# Fitting a nanobody to a bacterial anti-sigma factor antagonist

A surface that mixes nonpolar side chains with exposed backbone poses a chemical problem: a binder must cover the greasy parts without stranding polar groups away from water. This site on a bacterial anti-sigma factor antagonist presented that mixture across helices, loops and a strand. All structures and binding effects described here, however plausible, were computed rather than measured.

Target sequence: MNIDIENLDGIIIAHLRAEALDASNAKEFKTKAAALIIPGTTLIFNLGSLQFVDSSGLGALLSCLRQLNASGGALKLCGLVKPVRALFELVRMHRVFEIFNTQEEAIRSYRKDVVTLVD

Starting nanobody: EVQLVESGGGLVQPGGSLTLSCAASGFTFSLFPMAWYRQAPGKKRELVAGIHTDGRTGYMDSVKGRFTISRDNAKNSVYLQMNSLRAEDTAVYYCAAHDITRTYPDVYWGQGTLVTVSS

Predicted complex (target, then binder):
């Protein structure tokens, strides 16, 4: 499983290049994602390539969220295609994750969190 | 070849202080987030503190206010200042380099240095 990394002004963007995140690769994903779980990290997963996710894949994403939250970091998601977005809504994961339509919207949400606290 | 060499471990009384050092070579140090992990006997290795390439830091809650991570890019070194040490801080401490510069993110590990906090 390839994970392409961008670092944009301290925001780390990880592009998951798999079409599925499921029991067959969730452990490999967690192992590779562990390199991104650094205390205080502002992380975006771009999941635009995913066409399918099962409970093992959701569990792996939740594990990343919990670890980042416990260490002062944050995790946001973007780019979910319709079938995957529908699954997230069905199992109420949209209430757990901050999910954005595009990578740029997710990036702006972190820049708002840092720069614009007045209004 | 990536090498991380920890030093500064030892036996210390509760309430005491130690400074751990990690000398790095074999990679462009300034491009890698660095972290300290620890592993107590019979427990899983846990993330203690991290420092990003831009100098942002993060800590697990149990060490906040007592431990300080720092880096010196000119010396290719990362440090962990540990104050107000407690028995539960007894562990092998590992320096880690988080490689987020590639499509296969990975973590490189040092050999570890033992910290024993005992009366």
């Amino acid at each position: 499983m390839n994970i392409d990394i961008e670092n944009l002004d301290g925001i780390i963007i990880a592009h998951l290049r798999a079409e599925a995140l499921d029991a067959s690769n969730a452990k490999e994903f967690k192992t590779k994602a562990a390199a991104l779980i650094i205390p205080g990290t502002t992380l975006i997963f771009n999941l635009g390539s995913l066409q399918f996710v099962d409970s093992s894949g959701l569990g792996a994403l939740l594990s990343c969220l919990r670890q980042l939250n416990a260490s002062g970091g944050a995790l946001k998601l973007c780019g979910l295609v319709k079938p995957v977005r529908a699954l997230f809504e069905l199992v109420r994961m949209h209430r757990v994750f901050e999910i954005f339509n595009t990578q740029e919207e997710a990036i702006r949400s972190y820049r708002k969190d840092v720069v614009t606290l007045v209004d | 070849e990536v090498q991380l060499v920890e030093s500064g471990g030892g036996l210390v009384q509760p309430g005491g202080s130690l400074t751990l050092s990690c000398a790095a070579s074999g990679f462009t140090f300034s491009l890698f987030p660095m972290a300290w992990y620890r592993q107590a006997p019979g427990k899983k290795r846990e993330l203690v503190a991290g420092i990003h390439t831009d100098g942002r830091t993060g800590y697990m809650d149990s060490v906040k206010g007592r431990f300080t991570i720092s880096r010196d890019n000119a010396k290719n070194s990362v440090y962990l200042q540990m104050n107000s040490l407690r028995a539960e801080d007894t562990a092998v401490y590992y320096c880690a380099a988080h490689d987020i510069t590639r499509t296969y993110p990975d973590v490189y590990w040092g050999q570890g240095t033992l910290v024993t906090v005992s009366s």

Residues are numbered sequentially along each chain, not by an antibody scheme, and belong to the nanobody unless labelled as the target's.

In the starting design, the first lead, P33 of CDR1 rested on target I38 and framework L47 on target P39. In CDR2, H52 lay against the same target loop, while R56 hydrogen-bonded to the backbone of target G10 and G40. In CDR3, H98 and V107 met target A35, and I100 met target I12 and L36.

1. G50V+Y59T+I100A was flagged for a predicted loss of affinity. G50 and Y59 in CDR2 had only grazed the target, whereas I100 had packed against target I12 and L36. Shortening it to alanine may have sacrificed nonpolar contact, but the candidate could not be placed reliably, and no substitution was isolated.

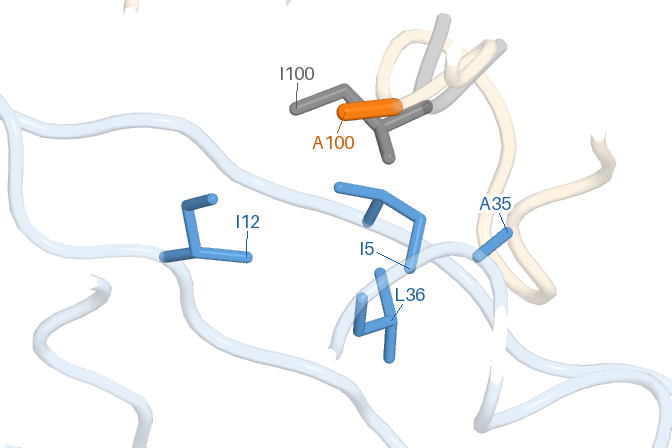
I100A laid onto the earlier pose near target I12 and L36, with the old side chain gray, the new one orange and target residues blue. Each close-up shows one of several predicted models, with close polar atoms joined by dashes; a bond that most other predictions lack is treated as absent in the text.

2. For H52F+Y104R+P105A, predicted binding was greatly improved relative to the current lead. F52 kept the histidine's packing on target I38, G40 and T41 but gave up hydrogen bonds to target T41 and the target P39 backbone, suggesting that a nonpolar ring sufficed there. In CDR3, A105 settled against target K32, which proline had only brushed, and R104 came lightly into contact with target I5. Framework M60 gained packing on target P39, A70 and S71, while P33 loosened from target I38. The three substitutions shared the credit and were carried forward.

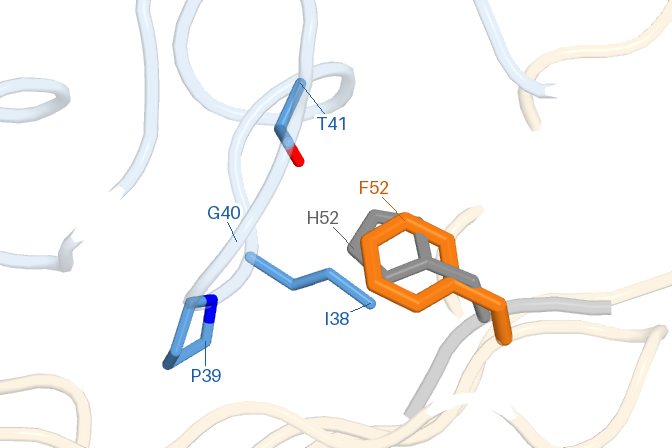
H52F beside target I38, P39, G40 and T41.

3. In essence, G50R+Y59S+H98L pushed modelled binding sharply downward. H98 had packed on target A35 and I38 and hydrogen-bonded to the former's backbone, a bond that leucine's side chain cannot make. Arginine may also have crowded the space between G50 and the target loop. No dependable arrangement emerged to test either idea.

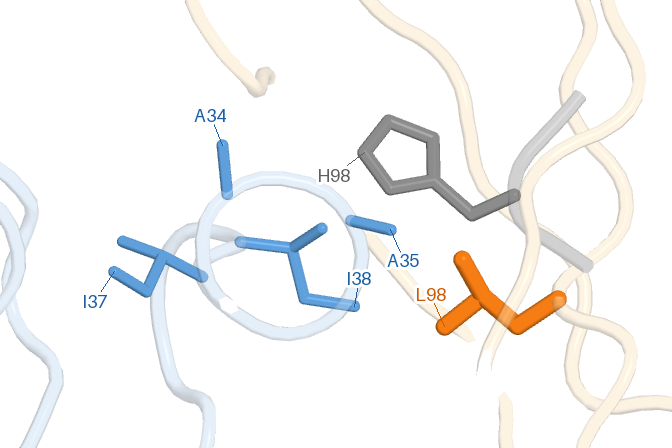
H98L beside target A34, A35, I37 and I38.

4. F52V+G58V+V107M drew a flag for a large predicted affinity loss. The new contacts were uncertain, but valine probably covered less of target I38, G40 and T41 than the ring had. The other substitutions added bulk where G58 of CDR2 had skimmed target P39 and V107 had met target A35.

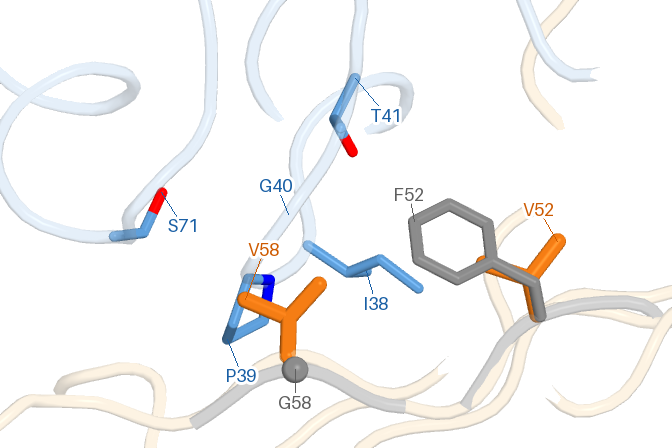
F52V and G58V laid onto the earlier pose near target I38, P39, G40 and T41.

5. With F52I+R56Q+A105W, computed binding was much weaker than in the current lead, and the complex was poorly defined. Isoleucine kept position 52 nonpolar but lacked a flat face, while tryptophan may have been too large for alanine's place against target K32. R56 had by then retained only slight contact with target G10 and G40.

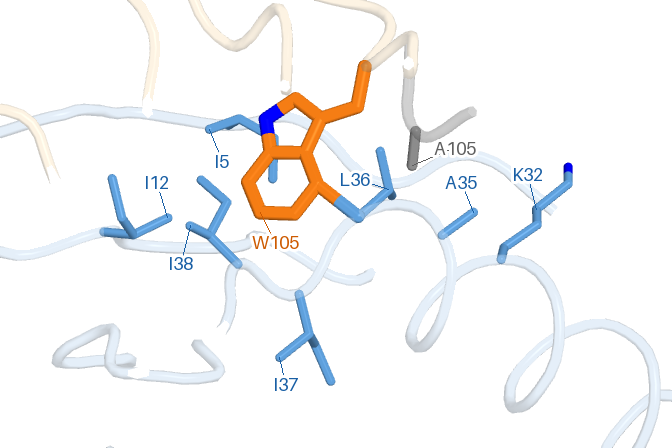
A105W among target I5, K32, A35 and L36.

6. P33I+R56L+G58L drove predicted binding steeply down. The replaced residues had made only glancing contacts: P33 with target I38, R56 with target G10 and G40, and G58 with target P39. These explained little, and the new geometry was unresolved. Replacing proline and glycine may have altered the shapes of CDR1 and CDR2.

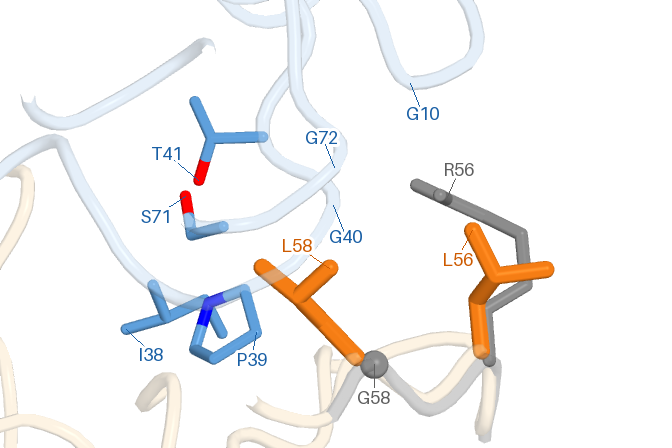
G58L and R56L laid onto the earlier pose near target G10, P39, G40 and S71.

7. L31S+Y59S+D99I was flagged for a predicted gain in affinity. Positions 31 in CDR1 and 99 in CDR3 had no consistent target contact before or after, and S59 grazed target P39 and S71 as tyrosine had. Elsewhere, A105 shifted from target K32 to the nonpolar target L36, and L47 lost its packing on target I37. Direct contacts did not explain the gain, which might have reflected a small adjustment of the loops. All three substitutions joined the current lead.

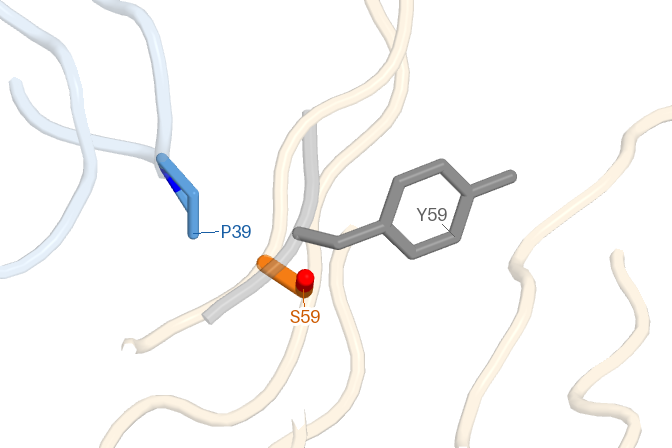
Y59S beside target P39.

8. For I51V+F52S+R56E, the prediction was greatly weakened binding relative to the current lead. F52 had spanned target I38 through T41, a surface that small, polar serine was unlikely to cover. The candidate also reversed the charge at position 56 and trimmed I51, a CDR2 residue just reaching target I38. It found no convincing placement.

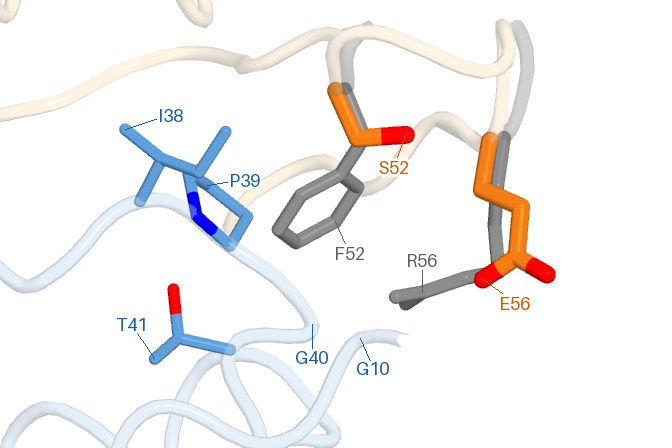
F52S and R56E laid onto the earlier pose near target G10 and I38 through T41.

9. Overall, A35L+T101W+D106M sent expected binding far lower. The nanobody's own A35, in CDR1, had lightly touched target I38, while T101 and D106 in CDR3 had brushed target I5 and A35, respectively. Larger nonpolar groups may not have fitted at these margins, although without a trustworthy structure the cause remained open.

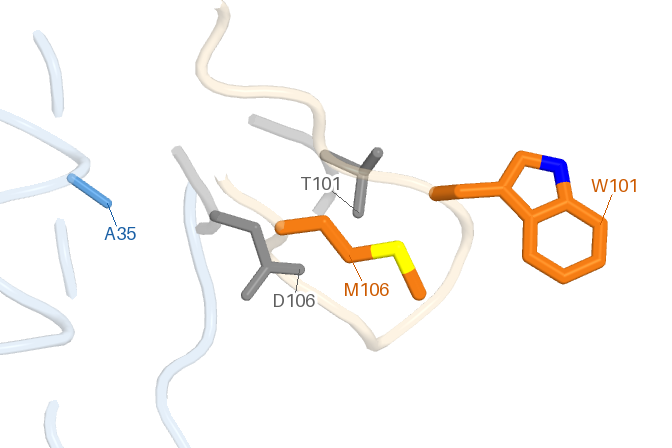
D106M and T101W laid onto the earlier pose, with target A35.

10. F52Q+G58W+R102Y was marked as a large predicted loss of affinity, with no settled binding geometry. Glutamine put a flexible amide where the ring had covered the target loop, and tryptophan added considerable bulk near target P39. R102 had formed a backbone-to-backbone hydrogen bond with target I5, which tyrosine could in principle have kept.

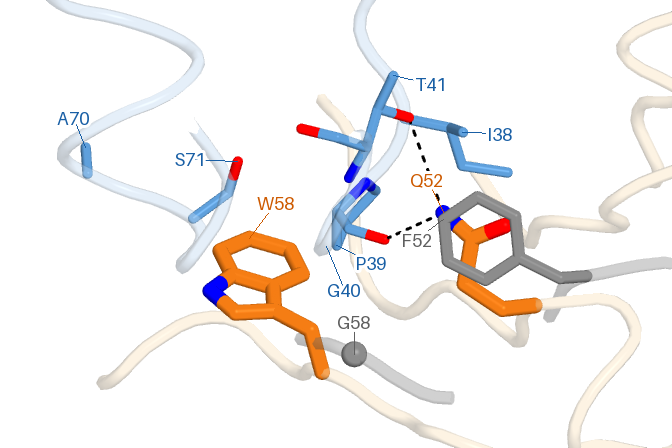
F52Q and G58W near target I38 through T41, A70 and S71.

11. With R56I+R102K+D106N, modelled binding fell far below that of the current lead. Lysine preserved the charge at position 102, whose bond to target I5 had used only backbone atoms, and R56 and D106 had scarcely touched the target. The old contacts therefore did not account for the result, and new ones could not be assigned.

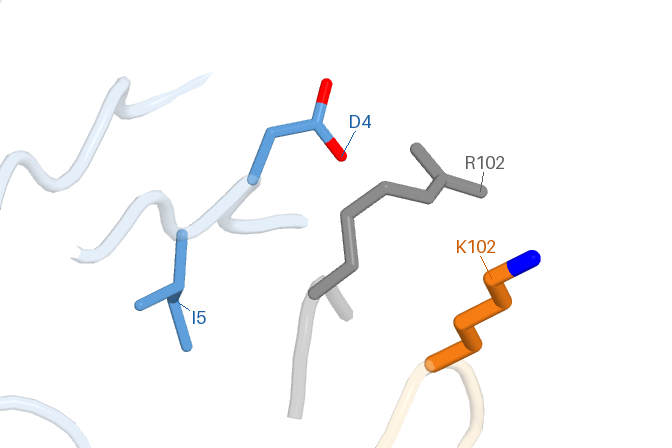
R102K laid onto the earlier pose beside target D4 and I5.

12. I51W+H98V+V107I pushed computed binding strongly downward. Valine could not reproduce the hydrogen bond from H98 to the backbone of target A35. Isoleucine enlarged the neighbouring contact with that target residue, and tryptophan at position 51 may have distorted CDR2. These remained inferences because the candidate's placement was uncertain.

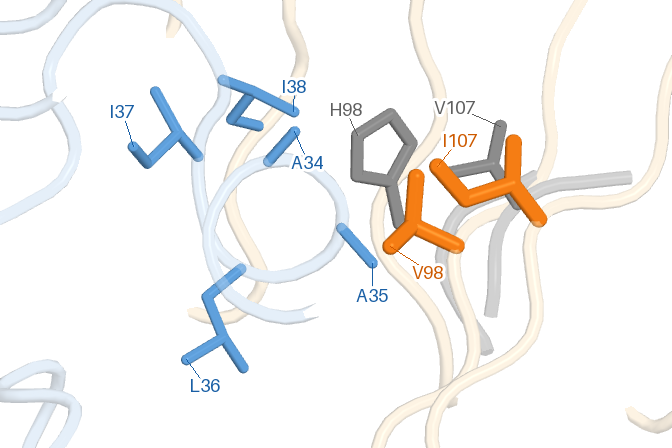
H98V and V107I laid onto the earlier pose near target A34 through I38.

13. H98Y+T103F+A105L raised a flag for a severe predicted drop in affinity. Tyrosine can donate a hydrogen bond, but its longer reach probably mismatched the target A35 backbone. Leucine may have overfilled alanine's space against target L36, while T103 in CDR3 had only skirted target I3, D4 and I5. No reliable complex was obtained.

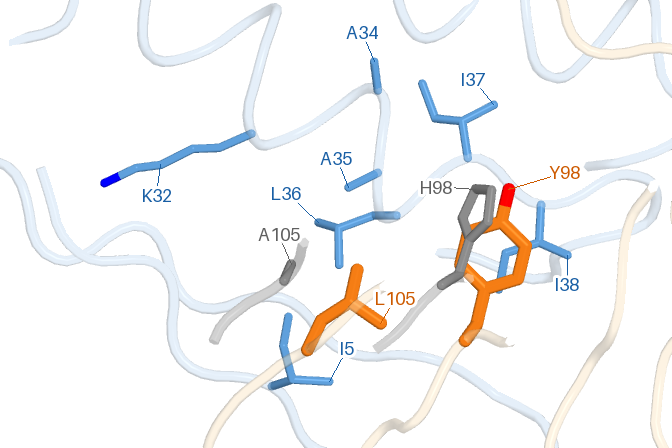
H98Y and A105L near target K32, A35, L36 and I38.

14. For G50F+A105F+V107E, expected binding was much reduced relative to the current lead. Large rings replaced G50, near target I38 and P39, and A105, against target L36. Glutamate brought a charge to valine's nonpolar contact with target A35. Crowding and the cost of burying a charge were both plausible, though the new interface was undefined.

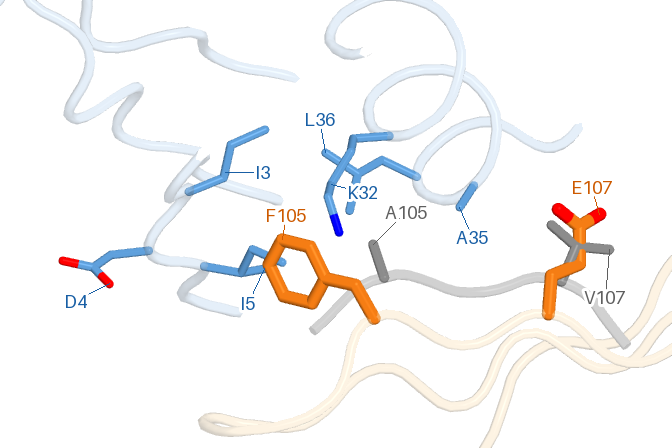
A105F and V107E laid onto the earlier pose near target I5, K32, A35 and L36.

15. In short, H98M+T103S+V107P moved predicted binding far downward. Both residues that had packed on target A35 were replaced: methionine lacked histidine's hydrogen-bond donor, and proline may have bent the base of CDR3. Serine altered only a marginal contact with the target strand. The candidate took up no clear position.

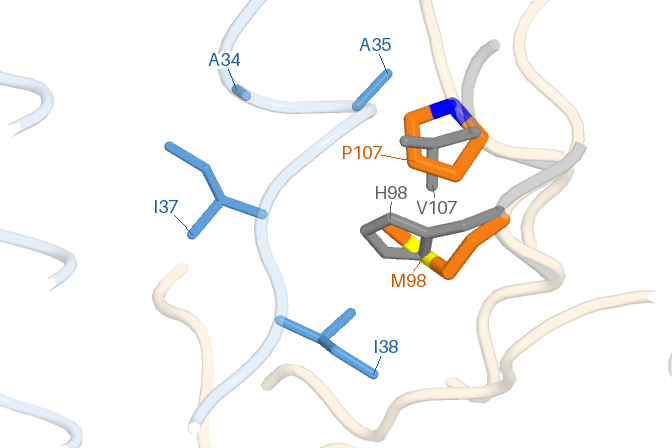
H98M and V107P laid onto the earlier pose near target A34, A35, I37 and I38.

16. I51L+F52E+A105Y was flagged for a large computed loss of affinity. Glutamate was presumably a poor substitute for a ring lying on target I38 and P39, and tyrosine again enlarged the small residue facing target L36. I51 had made little contact. The new contacts could not be established.

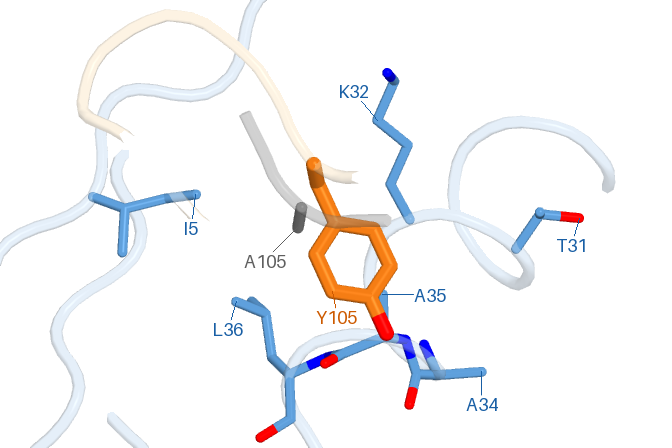
A105Y laid onto the earlier pose near target I5, K32, A35 and L36.

The best design overall was candidate 7, which carried L31S+H52F+Y59S+D99I+Y104R+P105A. It had a confidently modelled interface and was predicted to bind far better than the starting nanobody.

Final nanobody: EVQLVESGGGLVQPGGSLTLSCAASGFTFSSFPMAWYRQAPGKKRELVAGIFTDGRTGSMDSVKGRFTISRDNAKNSVYLQMNSLRAEDTAVYYCAAHIITRTRADVYWGQGTLVTVSS

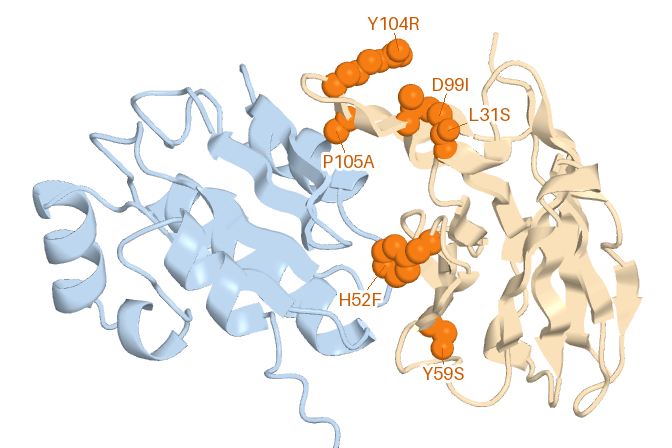
The final complex, with the target pale blue, the nanobody pale orange and side chains that differ from the start as orange spheres.

The predictions favored nonpolar cover for the target loop from I38 to T41: a flat ring at position 52, supported by framework L47 and M60. Around target A35 and L36, they favored histidine at 98 for packing and a hydrogen bond, aliphatic I100, small A105 and compact V107. Backbone hydrogen bonds from D61 to target A70 and from R102 to target I5 completed the interface.

The predictions disfavored candidates that removed the ring at 52, replaced H98, R56 or V107, enlarged G50 or G58, or put a bulky side chain at 105. Because every candidate combined three substitutions, these were recurring patterns rather than isolated effects. Together they pointed to a binder that covered the nonpolar patches, paired with exposed backbone and stayed small where space appeared tight.